# Designing a minibinder against a DUF3617 family protein

The target is a DUF3617 family protein from Steroidobacteraceae, or possibly one domain of it. Its binding site is built largely from loops, with contributions from strands and helices.

Target sequence: MQSMWRICLLLALGTSMTDAPLRYDLTAETSMPHLEENLRYTIERSQRCLGRDDLASAFPVLHHPSLAGCQLREQSHDENTFSYQLVCHRASGTTGQATWHVEEHLIRGTLDVKLGGKNMTFSQRVTGRAMGQCSSMGEGPV

Starting binder, 92 residues: DELFKKISEKVKKIINGEITADELIEYYSKIDDEKKRKGLLNKIKILRKVISKLKKEGKKDISIDTVSKILRTQHGINLGILMYGIALANSQ

Each trial makes one mutation in the incumbent, the best design so far, and compares the two. All structures and effects on binding here come from computational prediction, not from laboratory measurement.

## Trial 1: K43→L

K43, in binder helix 2, rests against the target's P65. What is the expected effect of K43→L on binding?

It is expected to diminish binding, so lysine stays. The variant cannot be placed reliably on the target, leaving no contacts to explain the result.

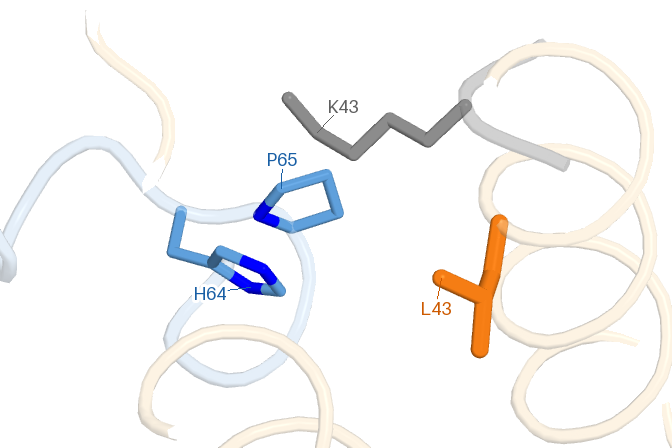
K43→L near target H64 and P65, with the variant overlaid on the earlier pose (old side chain gray, new one orange, target residues blue). These views use one predicted model apiece and draw its polar contacts as dashes; only those that persist from model to model count as bonds in the text.

## Trial 2: I64→L

I64, in binder helix 3, touches target L39. Does I64→L weaken or strengthen predicted binding?

It strengthens it greatly, and the variant becomes the incumbent. Leucine still touches L39, while binder L40, K43 and R72 gain contacts with target P65, H64 and T42, respectively. Moving the side chain's branch point may let the helices settle better against the target.

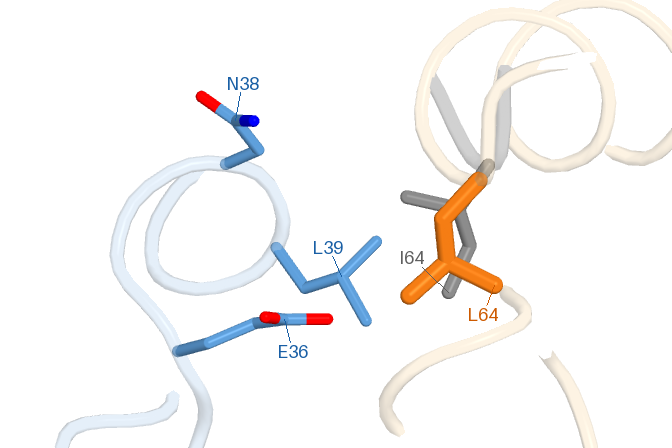
I64→L beside target E36, N38 and L39.

## Trial 3: F4→I

F4, in binder helix 1, lies against target H34, L35 and M120. Is the F4→I variant a stronger or weaker binder than the incumbent?

It is predicted to be much weaker and is set aside. Isoleucine keeps L35 and M120 but loses H34. Binder D65 and A87 gain contacts, but K43 leaves target H64, and R72 leaves target T42 and E44. The broad aromatic ring probably spans this patch in a way isoleucine cannot.

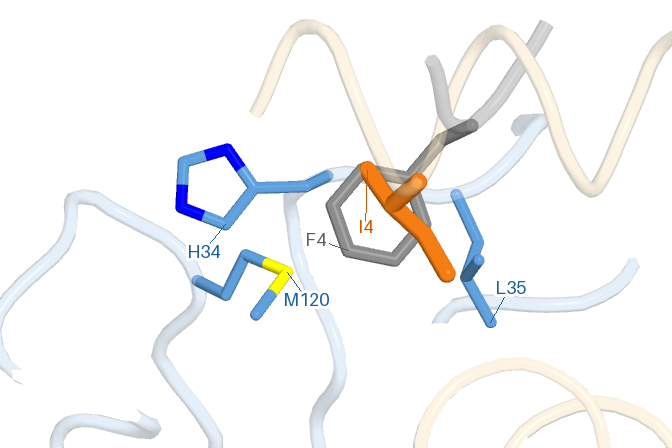
F4→I with target H34, L35 and M120.

## Trial 4: K36→V

K36, in binder helix 2, only grazes target P65, S66 and A68. How is K36→V expected to affect binding?

It is expected to enhance binding and is carried forward. Valine just brushes P65 and A68. Binder Y84 gains a hydrogen bond to the backbone of target H34, while binder K43 loses target H64. With so little direct contact, the benefit may be indirect.

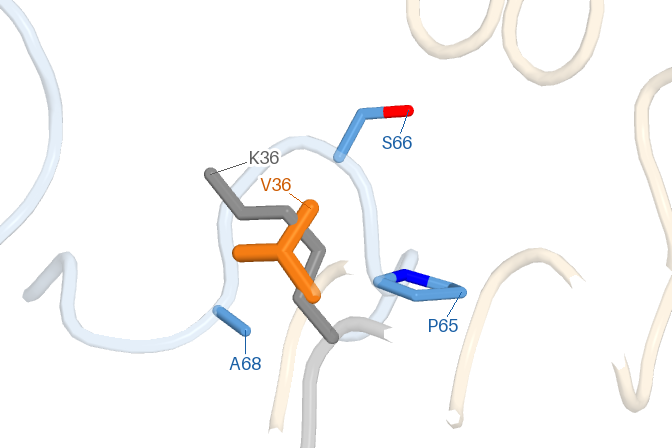
K36→V near target P65, S66 and A68.

## Trial 5: G80→Y

G80, in binder helix 4, makes faint contact with target M32 and L35. Does G80→Y weaken or strengthen binding?

It sharply weakens predicted binding, and glycine remains. No dependable bound arrangement emerges. There may be too little room between the helix and the target for a ring.

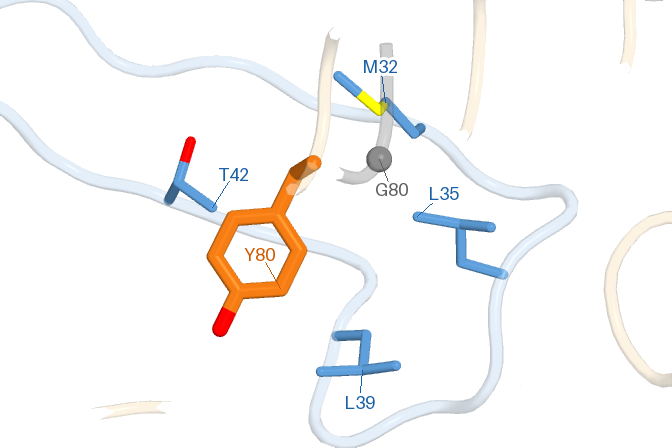
G80→Y with target M32, L35, L39 and T42.

## Trial 6: R72→K

R72, in binder helix 3, lies along the target strand at T42 and E44. Which better describes the R72→K variant, stronger than the incumbent or weaker?

Weaker, by prediction, so arginine is retained. Lysine instead hydrogen-bonds to the backbone of target I43, and binder G85, L88 and S91 lose contacts. Since both side chains are positive, arginine's reach and flat end group probably matter beyond charge.

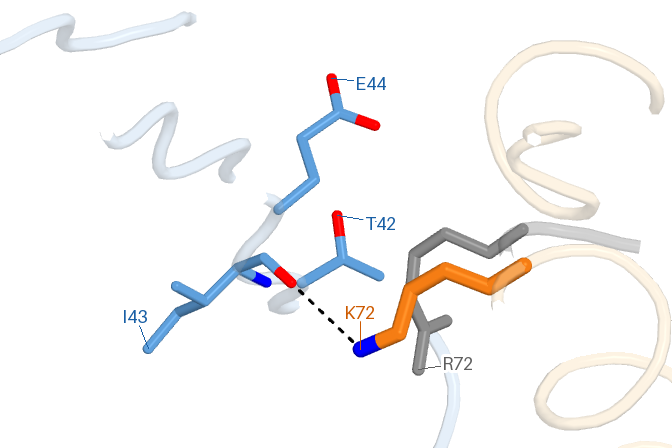
R72→K beside target T42, I43 and E44.

## Trial 7: L88→H

L88, in binder helix 4, sits against target L115 and M120. What effect should we expect from L88→H?

Essentially no change in binding is predicted, and the incumbent stands. Histidine keeps L115 and trades M120 for target G116, hydrogen-bonding to its backbone. Binder D33 also gains a salt bridge with target R90. The polar gains may offset the lost hydrophobic contact.

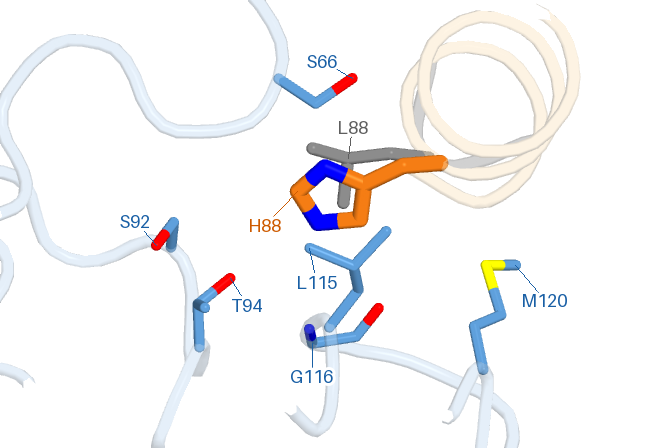
L88→H among target residues including L115, G116 and M120.

## Trial 8: D1→F

D1, at the binder's amino terminus, hydrogen-bonds to target H34. Does D1→F strengthen binding or weaken it?

It weakens computed binding severely and is dropped. The variant has no trustworthy placement on the target. Phenylalanine's side chain cannot form that hydrogen bond, although replacing a terminal charge with an oily ring may be costly in itself.

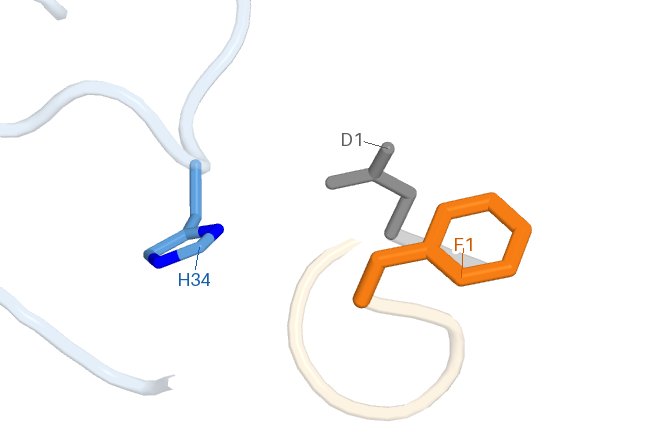
D1→F next to target H34.

## Trial 9: I81→V

I81, in binder helix 4, nestles among target T30, M32, V61, H64 and F122. Does I81→V give a stronger binder than the incumbent, or a weaker one?

A far weaker one is predicted, so isoleucine stays. Valine retains only V61 and H64. Binder G85 also loses its backbone hydrogen bond to target S66, and binder L88 loses target M120. The shorter side chain apparently underfills a largely hydrophobic pocket.

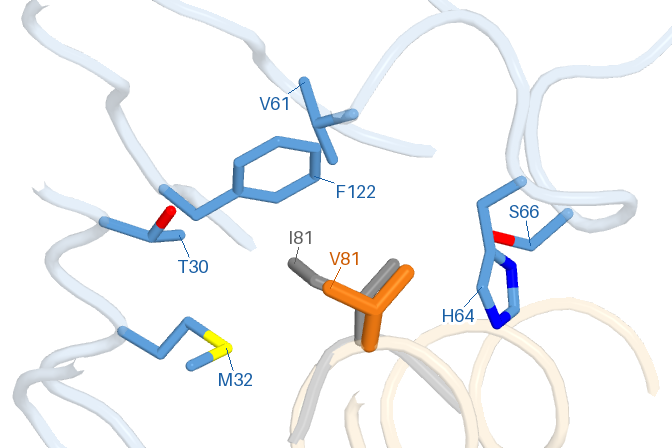
I81→V among target T30, M32, V61, H64, S66 and F122.

## Trial 10: L40→Q

L40, in binder helix 2, leans on target P65. What is L40→Q expected to do to binding?

It is expected to diminish binding greatly and is not kept. Glutamine still touches P65 and adds a hydrogen bond to target S66, but binder G85 loses its own bond to S66. Binder I81 and Y84 lose target T30 and M120, respectively. The polar amide may compete for S66 and unsettle helix 4.

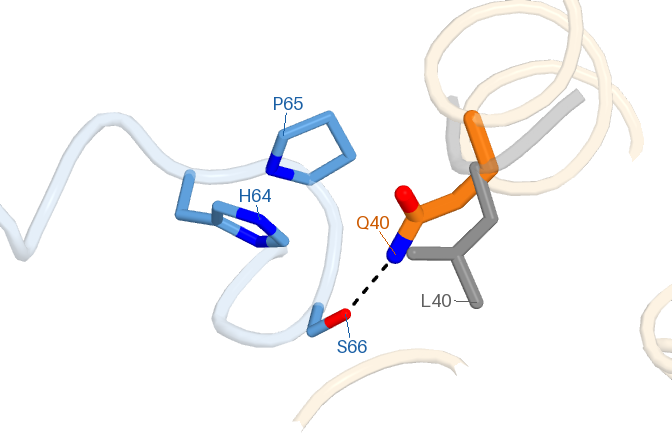
L40→Q with target H64, P65 and S66.

## Trial 11: G39→L

G39, in binder helix 2, scarcely reaches target P65. Does G39→L weaken or strengthen the interaction?

It weakens it in the prediction, leaving the incumbent in place. Leucine now presses on P65, but binder G85 and S91 lose their contacts with target S66 and K118. The added bulk may nudge helix 4 out of position.

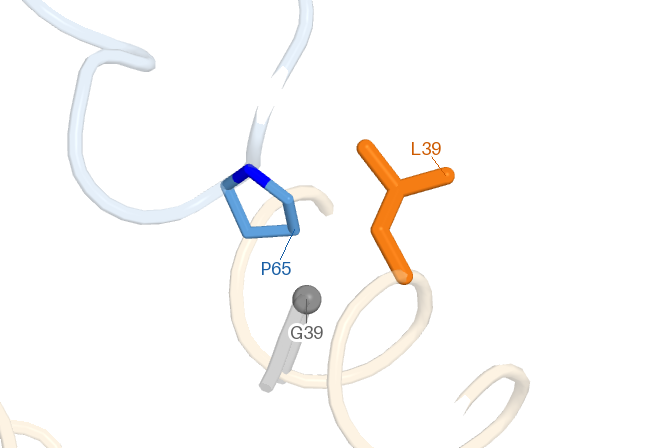
G39→L beside target P65.

## Trial 12: G58→F

G58 lies in a binder loop and has no consistent contact with the target. Is the G58→F variant stronger or weaker than the incumbent?

Its modelled binding is much weaker, and it is discarded. Phenylalanine finds no lasting contact either, and binder G85 loses its bond to target S66. The contacts explain little here. The loop may need a backbone conformation that glycine adopts more easily.

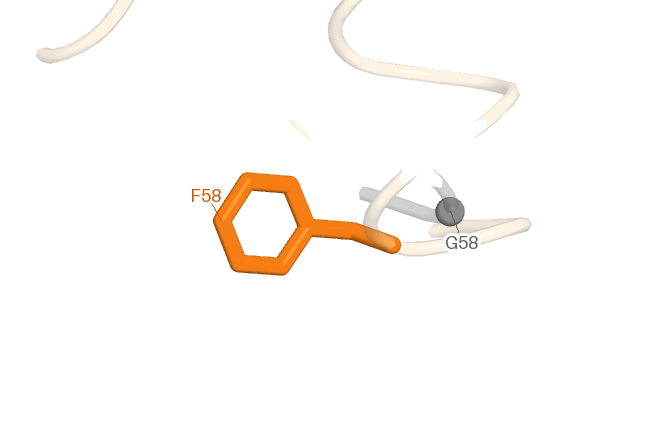
G58→F, with no target residue close enough to be drawn.

## Trial 13: G80→W

Binder G80, in helix 4, lightly touches target M32 and L35. What is the expected effect of G80→W?

A large loss of binding is expected, so glycine is kept. As with tyrosine, no reliable complex is obtained. Together, the two variants suggest that large aromatic side chains do not fit here.

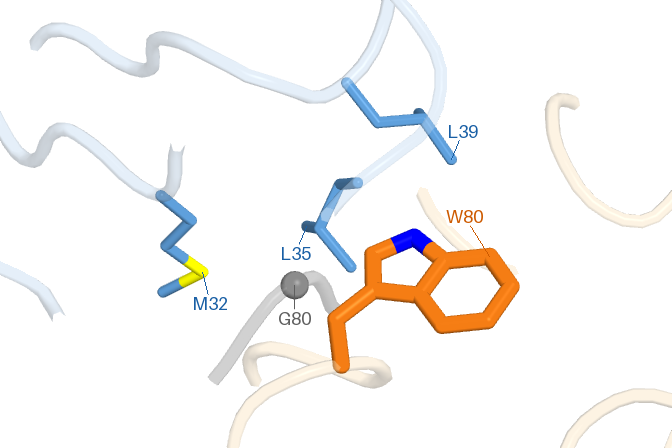
G80→W with target M32, L35 and L39.

## Trial 14: G85→F

G85, in binder helix 4, makes a backbone hydrogen bond to target S66. Does G85→F weaken or strengthen binding?

It strengthens predicted binding, giving a new incumbent. Phenylalanine lies against target H64, S66, L67 and L115, while binder V36 and K43 gain contacts with S66 and H64. Binder L82 loses its backbone hydrogen bond to H64, and binder Y84 loses target M120. The ring probably fills open space between target loops, outweighing those losses.

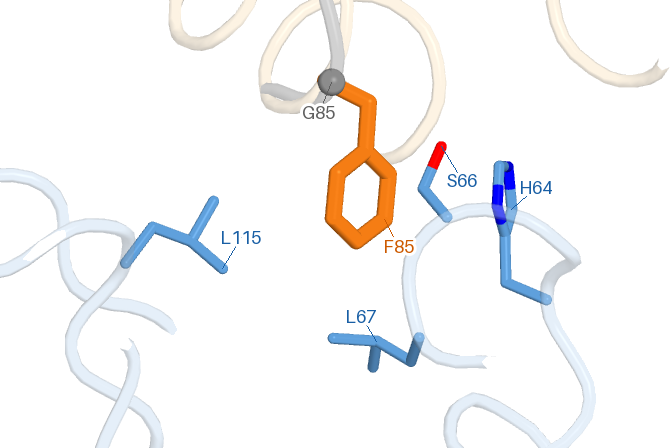
G85→F among target H64, S66, L67 and L115.

## Trial 15: A87→V

A87, in binder helix 4, just skims target M120. Which describes the A87→V variant, a stronger binder than the incumbent or a weaker one?

A much weaker one is predicted, so alanine remains. Valine meets M120 more fully, but neighbouring binder L88 loses target L115. Crowding may be responsible, as may valine's poorer fit to a helical backbone.

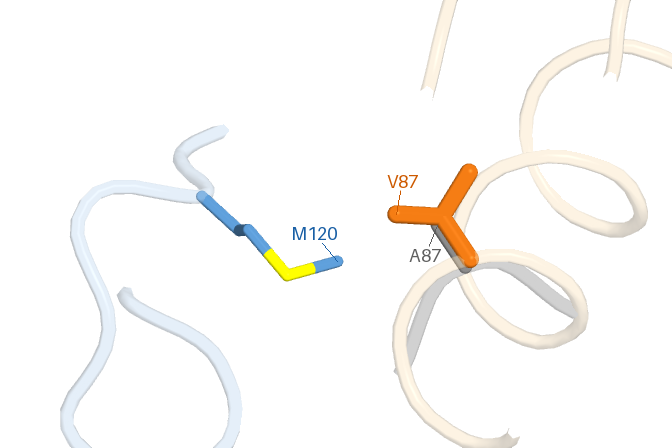
A87→V next to target M120.

## Trial 16: D1→Y

In the current incumbent, the binder's terminal D1 only grazes target H34. How is binding expected to respond to D1→Y?

It is expected to diminish, and aspartate stays. Tyrosine rests against H34, while binder L88 loses target M120. Both aromatic replacements fare worse, suggesting that a small, charged residue suits this end of the chain.

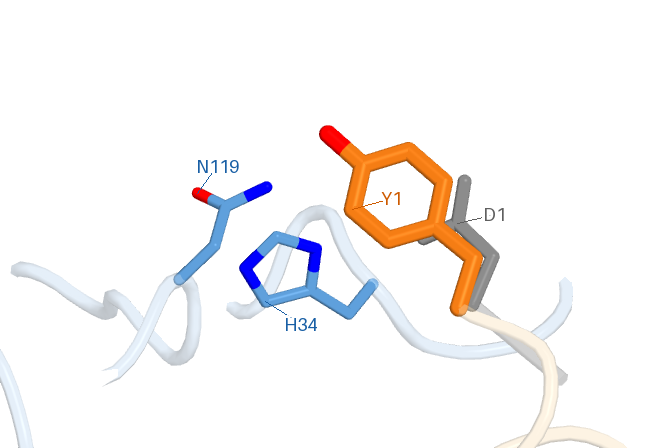
D1→Y near target H34 and N119.

## The resulting design

The best design carries I64→L, K36→V and G85→F. It is predicted to bind far better than the start, with a confidently modelled interface.

Final sequence: DELFKKISEKVKKIINGEITADELIEYYSKIDDEKVRKGLLNKIKILRKVISKLKKEGKKDISLDTVSKILRTQHGINLGILMYFIALANSQ

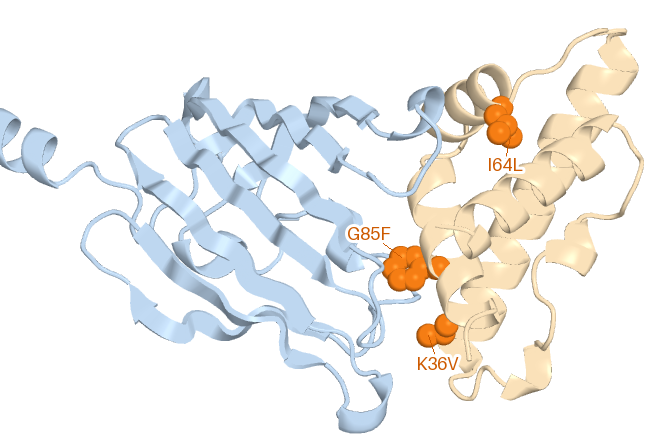
The final complex, with the target pale blue, the binder pale orange and side chains that differ from the start as orange spheres.

## What this target wants from a binder

The predictions favor a hydrophobic core on binder helix 4, with isoleucine at 81 reaching target M32, V61 and F122, and phenylalanine at 85 against target L67 and L115. Binder M83 and Y84 also sit in this core, though neither is varied. Position 88 accepts leucine or histidine.

Around the core, they favor phenylalanine at binder position 4, valine at 36, leucine at 40 and 64, lysine at 43, and arginine at 72 along the target strand. Binder K12 adds a salt bridge to target E36, and binder N78 a hydrogen bond to target T42, both untested by mutation.

They disfavor aromatic rings at binder positions 1, 58 and 80, extra bulk at 39 and 87, a shorter side chain at 81 and a polar amide at 40. A new local contact often comes with weaker predicted binding when existing helix 4 contacts are lost, so each mutation is best judged across the whole interface.